The starting design is a nanobody set against a helical surface of large ribosomal subunit protein uL29 from Rickettsia conorii.

Target sequence: MNDLKLLRSKLSTETIEELYKNLNLLKKELFNLRFQQALGDLKNTSRFSLVKKSIARIKTELTKRANSEEY

Starting nanobody: EVQLLESGGGEVQPGGSLRLSCAASGFTISDYHMSWYRQAPGKQREWVSTIFSDGSTQYAESVKGRFTISRDNAKNTLYLQMSSLRAEDTAVYYCATAIEDYSVPDYSDETYWGQGTLVTVKP

A model of the two together, with the target as the first chain:
Amino acid sequence: MNDLKLLRSKLSTETIEELYKNLNLLKKELFNLRFQQALGDLKNTSRFSLVKKSIARIKTELTKRANSEEY
Amino acid sequence: EVQLLESGGGEVQPGGSLRLSCAASGFTISDYHMSWYRQAPGKQREWVSTIFSDGSTQYAESVKGRFTISRDNAKNTLYLQMSSLRAEDTAVYYCATAIEDYSVPDYSDETYWGQGTLVTVKP
Repeated sequence: MNDLKLLRSKLSTETIEELYKNLNLLKKELFNLRFQQALGDLKNTSRFSLVKKSIARIKTELTKRANSEEY
Repeated sequence: EVQLLESGGGEVQPGGSLRLSCAASGFTISDYHMSWYRQAPGKQREWVSTIFSDGSTQYAESVKGRFTISRDNAKNTLYLQMSSLRAEDTAVYYCATAIEDYSVPDYSDETYWGQGTLVTVKP
């Protein structure tokens, strides 16, 4: 079992407020990771990829709920 | 064009204080995350502090309680207030930001750096 499968499962049960809170936290982390990459100091490349994927999945879930009109 | 211009560096005695400024042009600093980095002679550039667009802040452990990041949105200027300075704080200090579009899956990013301002804490 990997964290991406668990994350997708949890997103369907989270509130819109929690989704936006997590999205904001991930965008902050991505900013920091981007500078680590630019300086050649990125030690955790798997974390960088996971953060980008997690942002994309949260955005997909938010779009799904907007199309459903309520939540 | 995006430009970042640091100022306020100089020589100071141990225990002293300085305030660094970073004048930004070409973008509105309150819409973006902004950071200070520093590079001591012979070392890699290291992160010092970040102020996020929502106003929240983070600090490297080595500077917590001594440095304060802030901004003046009306002047479009980022600040780093440094106090209790030590010899190991001697470095060229850089402000930095990234301009990016989070709406695309492969986030294109451009990182921007100032030219740096030298802080020397005398031994």

Numbering runs sequentially along each chain, not by an antibody scheme, and residues belong to the nanobody unless marked as the target's. Nothing here is measured: the structures are predicted, and every effect on binding is judged from how a model scores the interface.

His33 and Ser35 in CDR1 rest on target Phe31, while Phe52, Asp54 and Ser56 in CDR2 gather around target Lys28. Framework residues Tyr37 and Trp113 cover target Phe35 and Leu39. CDR3 places Ala96, Ala98 and Thr111 against target Phe35, pairs Glu100 and Asp109 with target Arg34, and lays Tyr102 and Tyr107 on target Leu30.

Each trial mutates the best design so far, called the parent.

## Trial 1

What follows from Tyr102Ile and Tyr107Ile in CDR3?

The variant ranks about level with the parent, which stays. Ile102 loses the tyrosine's packing on target Lys27 and Leu30 and its backbone hydrogen bond to target Lys59. Position 107 trades packing on target Leu30 and Lys52 for a backbone hydrogen bond to target Arg34. Neither ring seems essential here.

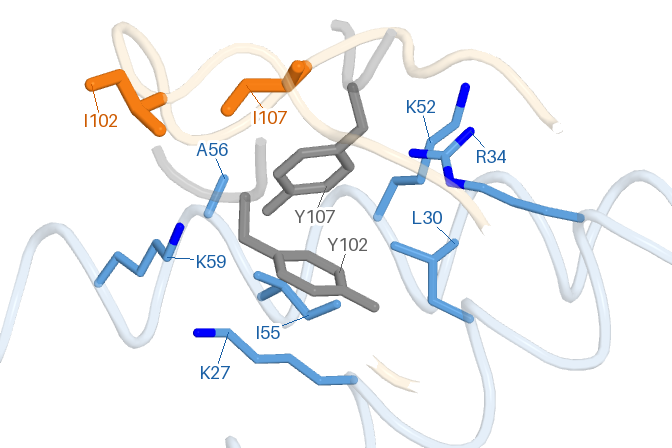
Tyr102Ile and Tyr107Ile, with old side chains gray, new ones orange, and target residues including Leu30, Arg34 and Lys59 blue. In every panel, a dashed line is a polar contact in that particular model; a bond that most other predictions lack is treated as absent in the text.

## Trial 2

How do Tyr107Trp and Thr111Ile, both in CDR3, compare with the parent?

They rank higher, and both carry forward. Trp107 leaves target Leu30 but stays against target Lys52, adding a backbone hydrogen bond to it. Ile111 keeps threonine's contact with target Phe35 and also reaches target Arg34. A nonpolar branch plausibly suits that ring and the arginine's hydrocarbon stem, though neither mutation can be credited alone.

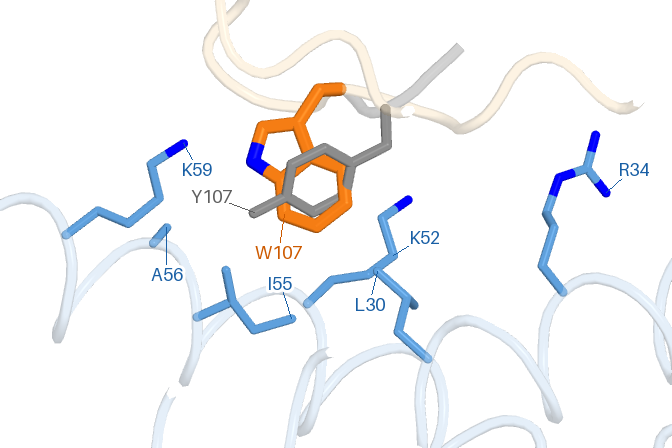
Tyr107Trp beside target Leu30, Lys52 and Ile55.

## Trial 3

Do Phe52Trp and Ser56Glu in CDR2 shift the ranking?

Not appreciably, so the parent is kept. Trp52 extends the packing from target Lys28 to target Phe31, and Glu56 turns a hydrogen bond with that lysine into a salt bridge. Gln44 gains a hydrogen bond to the backbone of target Leu39, while Thr50 leaves target Phe31. New contacts need not bring a net gain.

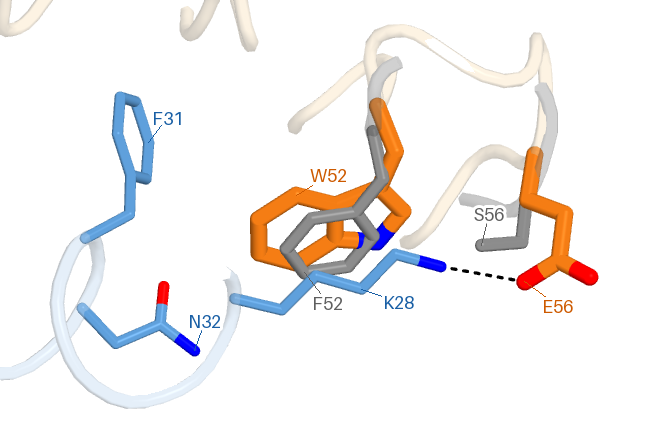
Phe52Trp and Ser56Glu with target Lys28, Phe31 and Asn32.

## Trial 4

What about Phe52Met in CDR2 with Ala96Val in CDR3?

This variant scores far below the parent. Phe52 lies against target Lys28 and Ala96 against target Phe35 in the parent, but the variant cannot be placed reliably. Valine's branch may crowd a tight site, or flexible methionine may replace the ring poorly.

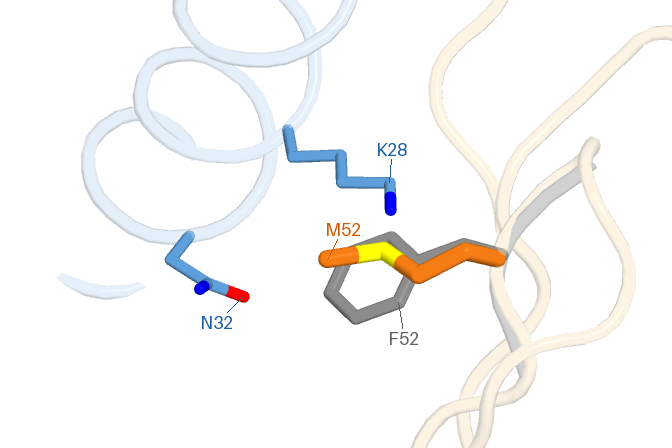
Phe52Met laid onto the parent's pose, near target Lys28 and Asn32.

## Trial 5

How does Phe52Tyr fare alongside Trp107Tyr, a return to the starting residue?

The pair is superior by the score and becomes the parent. Tyr52 keeps the packing on target Lys28 and, now bearing a hydroxyl, hydrogen-bonds to target Asn32. Tyr107 gives up target Lys52 and only grazes target Arg34. Elsewhere, Gln44 bonds to the backbone of target Leu39 and Tyr102 stops packing on target Lys59. The bond from Tyr52 is a plausible contributor, but its effect is not isolated.

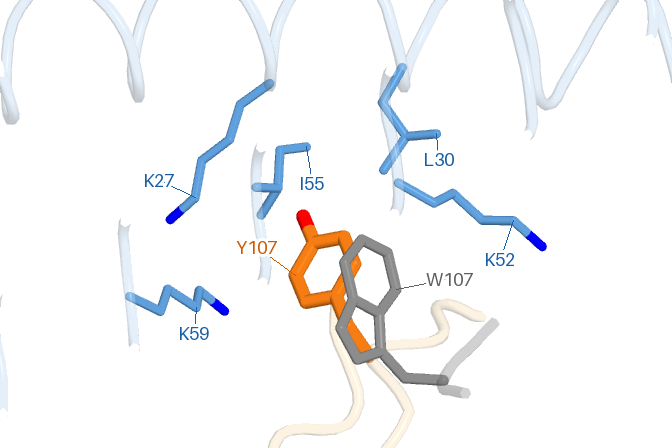
Trp107Tyr with target Leu30, Lys52 and Ile55.

## Trial 6

What happens with Tyr52Trp in CDR2 and Ala96Ile in CDR3?

The result is a much poorer predicted binder. No dependable pose replaces the one holding Tyr52 against target Lys28 and Asn32, and Ala96 against target Phe35. Since Trp52 is tolerated in trial 3, suspicion falls on the added bulk at 96.

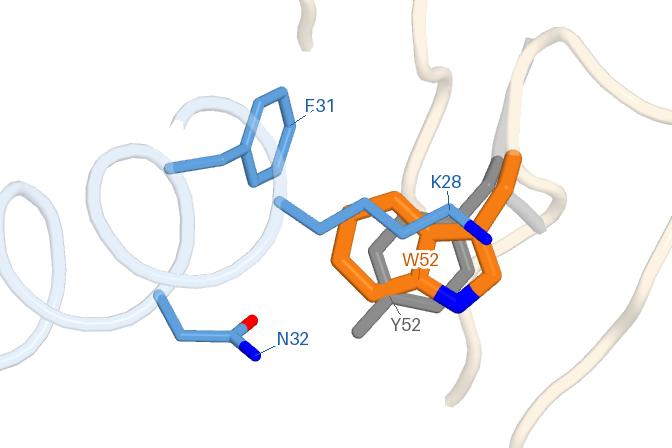
Tyr52Trp near target Lys28, Phe31 and Asn32.

## Trial 7

Where do Ser35Ala in CDR1 and Tyr107Leu in CDR3 rank?

They roughly tie with the parent and are not adopted. Ala35 meets target Phe31 as serine does, suggesting that the hydroxyl is dispensable. Leu107 replaces a glancing touch on target Arg34 with a backbone hydrogen bond and leans on target Lys52 and Ile55, without evident benefit.

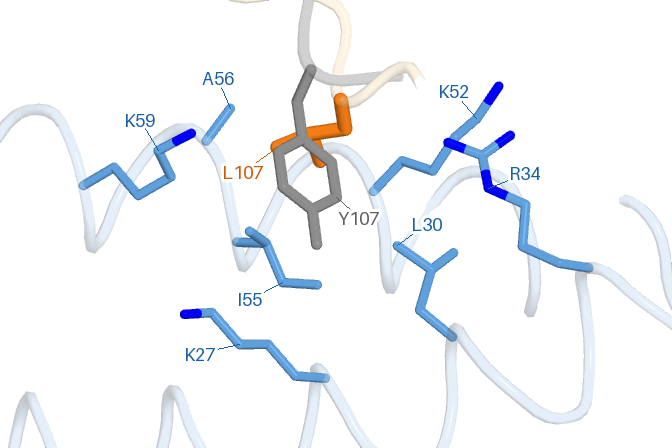
Tyr107Leu among target Arg34, Lys52 and Ile55.

## Trial 8

What is the effect of Ala96Ser and Tyr107Arg in CDR3?

The variant ranks lower. Ser96 retains alanine's contact with target Phe35, but Arg107 loses even the light touch on target Arg34, and Gln44 loses its bond to target Leu39. A hydroxyl may suit the aromatic patch less well, or nearby positive charges on the target may repel the arginine.

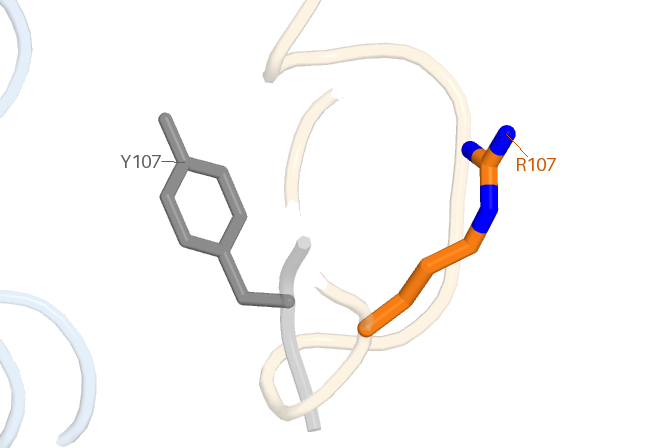
Tyr107Arg with the parent laid onto the new pose and no target residue close enough to draw.

## Trial 9

How does CDR3 respond to Asp106Glu and Asp109Leu?

This design is expected to be a stronger binder, and it takes over as parent. Neither acid at 106 holds a steady target contact. Leu109 gives up the salt bridge to target Arg34 but still packs there, adds a backbone hydrogen bond to it and reaches target Leu30. Gln44 loses its bond to target Leu39. The contacts suggest that nonpolar packing at 109 outweighs the lost charge pair, although Glu106 may contribute.

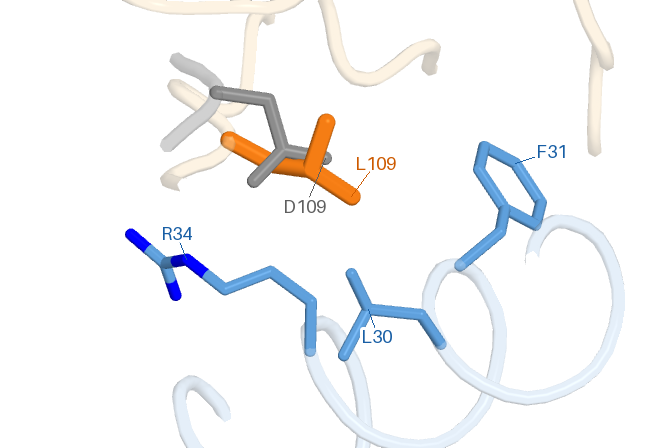
Asp109Leu beside target Leu30, Phe31 and Arg34.

## Trial 10

What comes of Tyr52Ser in CDR2 with Ile111Trp in CDR3?

The combination is far inferior by the score, and its placement is uncertain. Serine is probably too short to reproduce tyrosine's contacts with target Lys28 and Asn32. Tryptophan may also overfill the space isoleucine occupies against target Arg34 and Phe35.

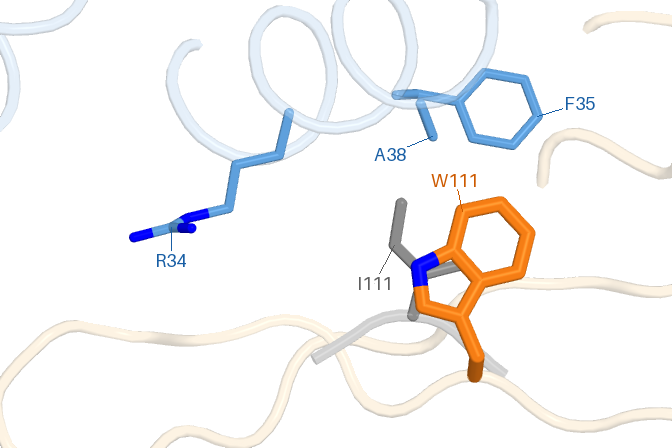
Ile111Trp with target Arg34, Phe35 and Ala38.

## Trial 11

And if Ile111Trp is paired with His33Ser in CDR1?

This variant also ranks far lower, with no trustworthy pose. It removes the histidine ring that rests on target Lys28 and Phe31. Trp111, shared with trial 10, is a natural suspect, but each variant also loses an interface ring, so the cause remains open.

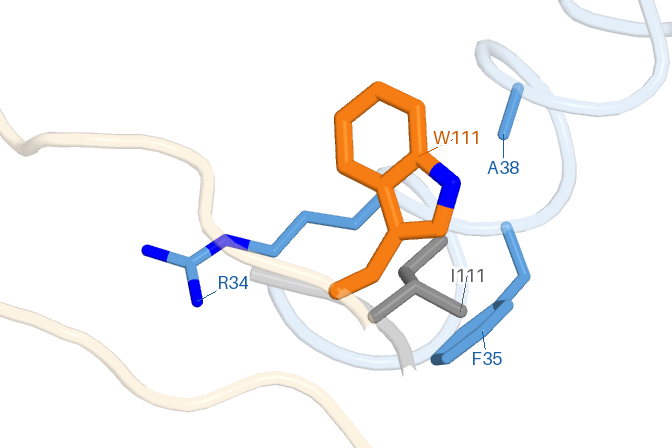
Ile111Trp in this variant, near target Arg34, Phe35 and Ala38.

## Trial 12

How do Ser35Phe in CDR1 and Ala96Ile in CDR3 score?

They fall far below the parent, and the model finds no convincing arrangement. In the parent, Ser35 just brushes target Phe31 and Ala96 sits against target Phe35, so either enlargement could push the surfaces apart. Every variant with a branched residue at 96 has dropped sharply, which suggests little room there.

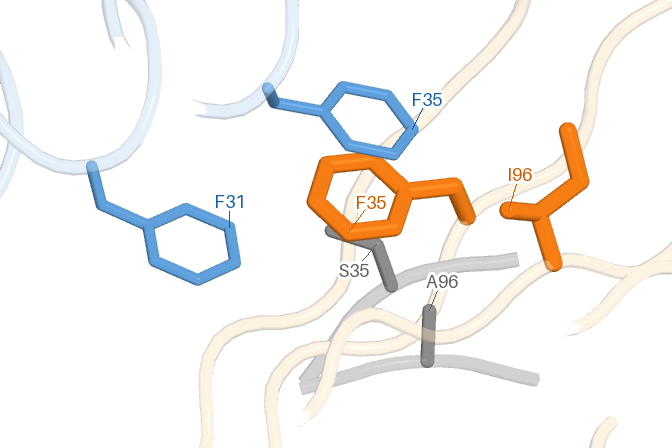
Ser35Phe and Ala96Ile with target Phe31 and Phe35.

## Trial 13

What do Val104Ala and Ile111Ala in CDR3 change?

Predicted binding is essentially unchanged, and the parent stands. Position 104 has no lasting target contact either way. Ala111 keeps target Phe35 but releases target Arg34, while Glu106 and Glu110 form salt bridges with target Lys52 and Arg34, respectively. These may offset the lost packing, or isoleucine's bulk may matter little.

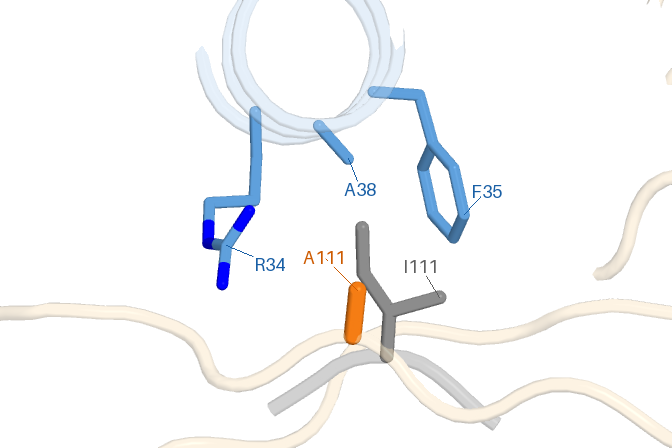
Ile111Ala beside target Arg34, Phe35 and Ala38.

## Trial 14

Where does Tyr52Asp in CDR2 with Tyr107Trp in CDR3 land?

It is expected to be a much weaker binder. Asp52 stays against target Lys28 and forms a salt bridge, but the hydrogen bond to target Asn32 disappears, as does Ser56's bond to that lysine. Trp107 keeps target Leu30 and Ile55 and adds packing and a backbone hydrogen bond at target Lys52, while Tyr102 bonds to target Lys59. Because Trp107 is accepted in trial 2, losing Tyr52 is the likelier cause.

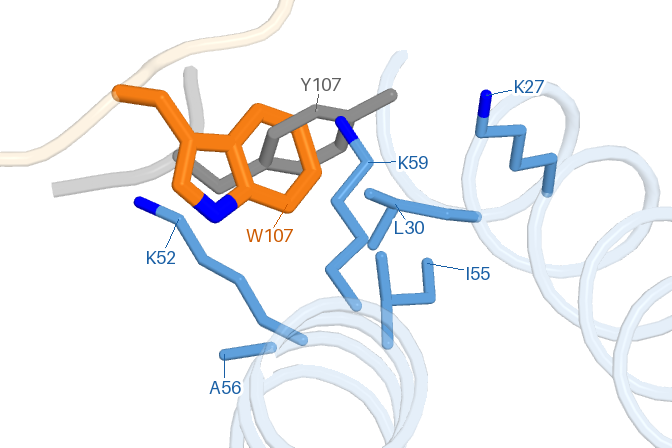
Tyr107Trp among target Leu30, Lys52, Ile55 and Lys59.

## Trial 15

How does CDR2 take Tyr52Arg and Ser56Asn?

The design ranks far beneath the parent and has no reliable pose. Both original residues engage target Lys28, with Tyr52 also bonding to target Asn32. Arginine removes the ring and would put a positive charge beside the lysine, a plausible penalty that cannot be separated from any effect of Asn56.

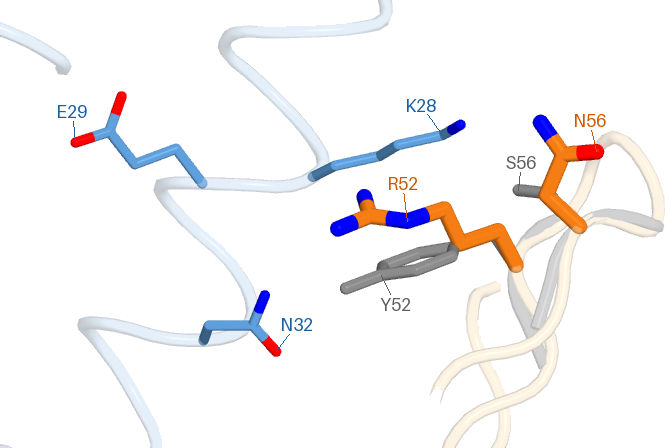
Tyr52Arg and Ser56Asn laid onto the parent's pose, near target Lys28, Glu29 and Asn32.

## Trial 16

What results from Thr50Tyr and Asp54Asn, both in CDR2?

They give a far poorer predicted binder. Tyr50 packs against target Phe31 and Asn32, which threonine only skims, and hydrogen-bonds to the latter. Glu106 also gains a salt bridge with target Lys52. However, neutral Asn54 loses the salt bridge to target Lys28, and Ser56 lets go of it too. Disrupting this polar cluster may cost more than the gains repay, though Tyr50's bulk could share the blame.

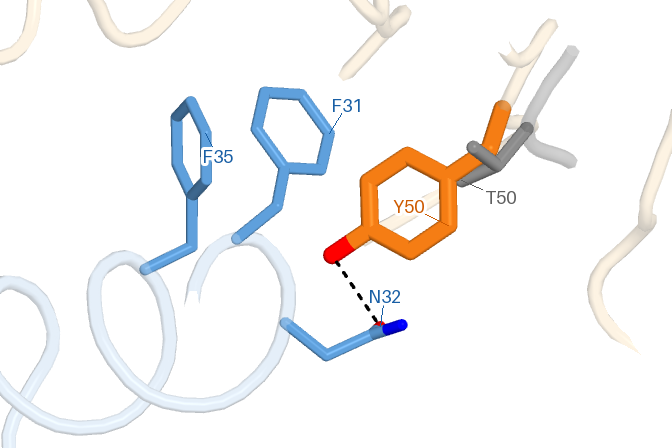
Thr50Tyr with target Phe31, Asn32 and Phe35.

## Trial 17

What if Asp54Asn comes with Ala98Tyr in CDR3?

The variant scores far below the parent and cannot be positioned with confidence. It removes the charge that pairs with target Lys28 and puts a large ring where alanine fits against target Phe31 and Phe35. Either mutation could account for the drop.

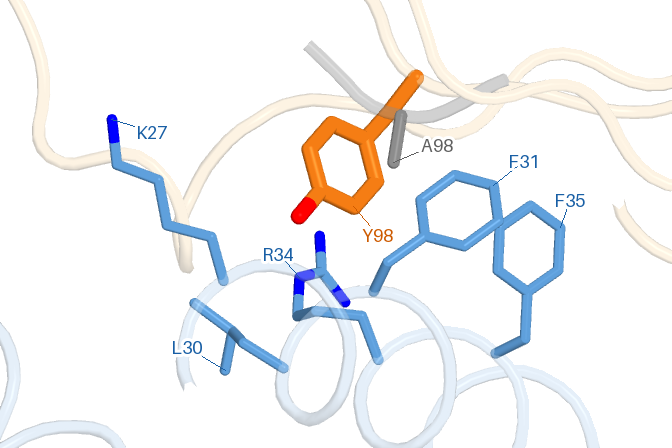
Ala98Tyr near target Phe31, Arg34 and Phe35.

## The resulting design and its target

The best design overall comes from trial 9. It carries Phe52Tyr, Asp106Glu, Asp109Leu and Thr111Ile and ranks far above the start, although its interface is predicted with only moderate confidence.

Final sequence: EVQLLESGGGEVQPGGSLRLSCAASGFTISDYHMSWYRQAPGKQREWVSTIYSDGSTQYAESVKGRFTISRDNAKNTLYLQMSSLRAEDTAVYYCATAIEDYSVPEYSLEIYWGQGTLVTVKP

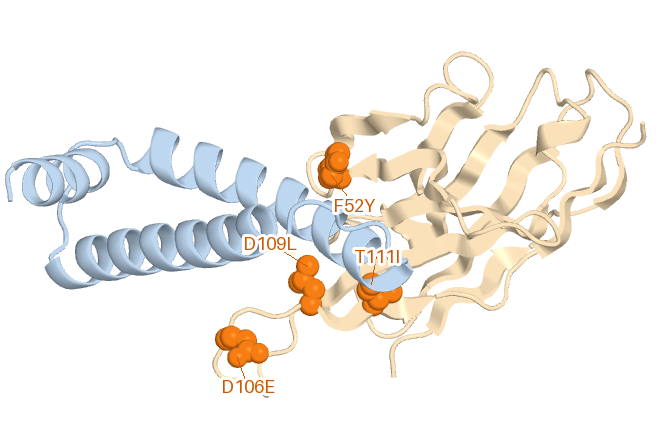
The whole final complex, with the target pale blue, the binder pale orange and side chains that differ from the start as orange spheres.

The predictions favor a close, largely nonpolar fit over target Phe31, Phe35 and Leu39, supplied by the rings of His33, Tyr37 and Trp113 and by small alanines at 96 and 98. Around target Lys28, they favor an aromatic residue at 52, with tyrosine also reaching target Asn32, together with an acid at 54 and a polar partner at 56. Along target Leu30 and Arg34, leucine appears to suit 109. Position 111 accepts isoleucine or alanine, and 107 tolerates several aromatic or aliphatic side chains.

Because the mutations come in pairs, the warnings are inferences. The predictions disfavor designs that add bulk at 96 or 98, place tryptophan at 111, remove the ring at 33 or 52, neutralize Asp54, or bring arginine to 52 or 107 on this positively charged face.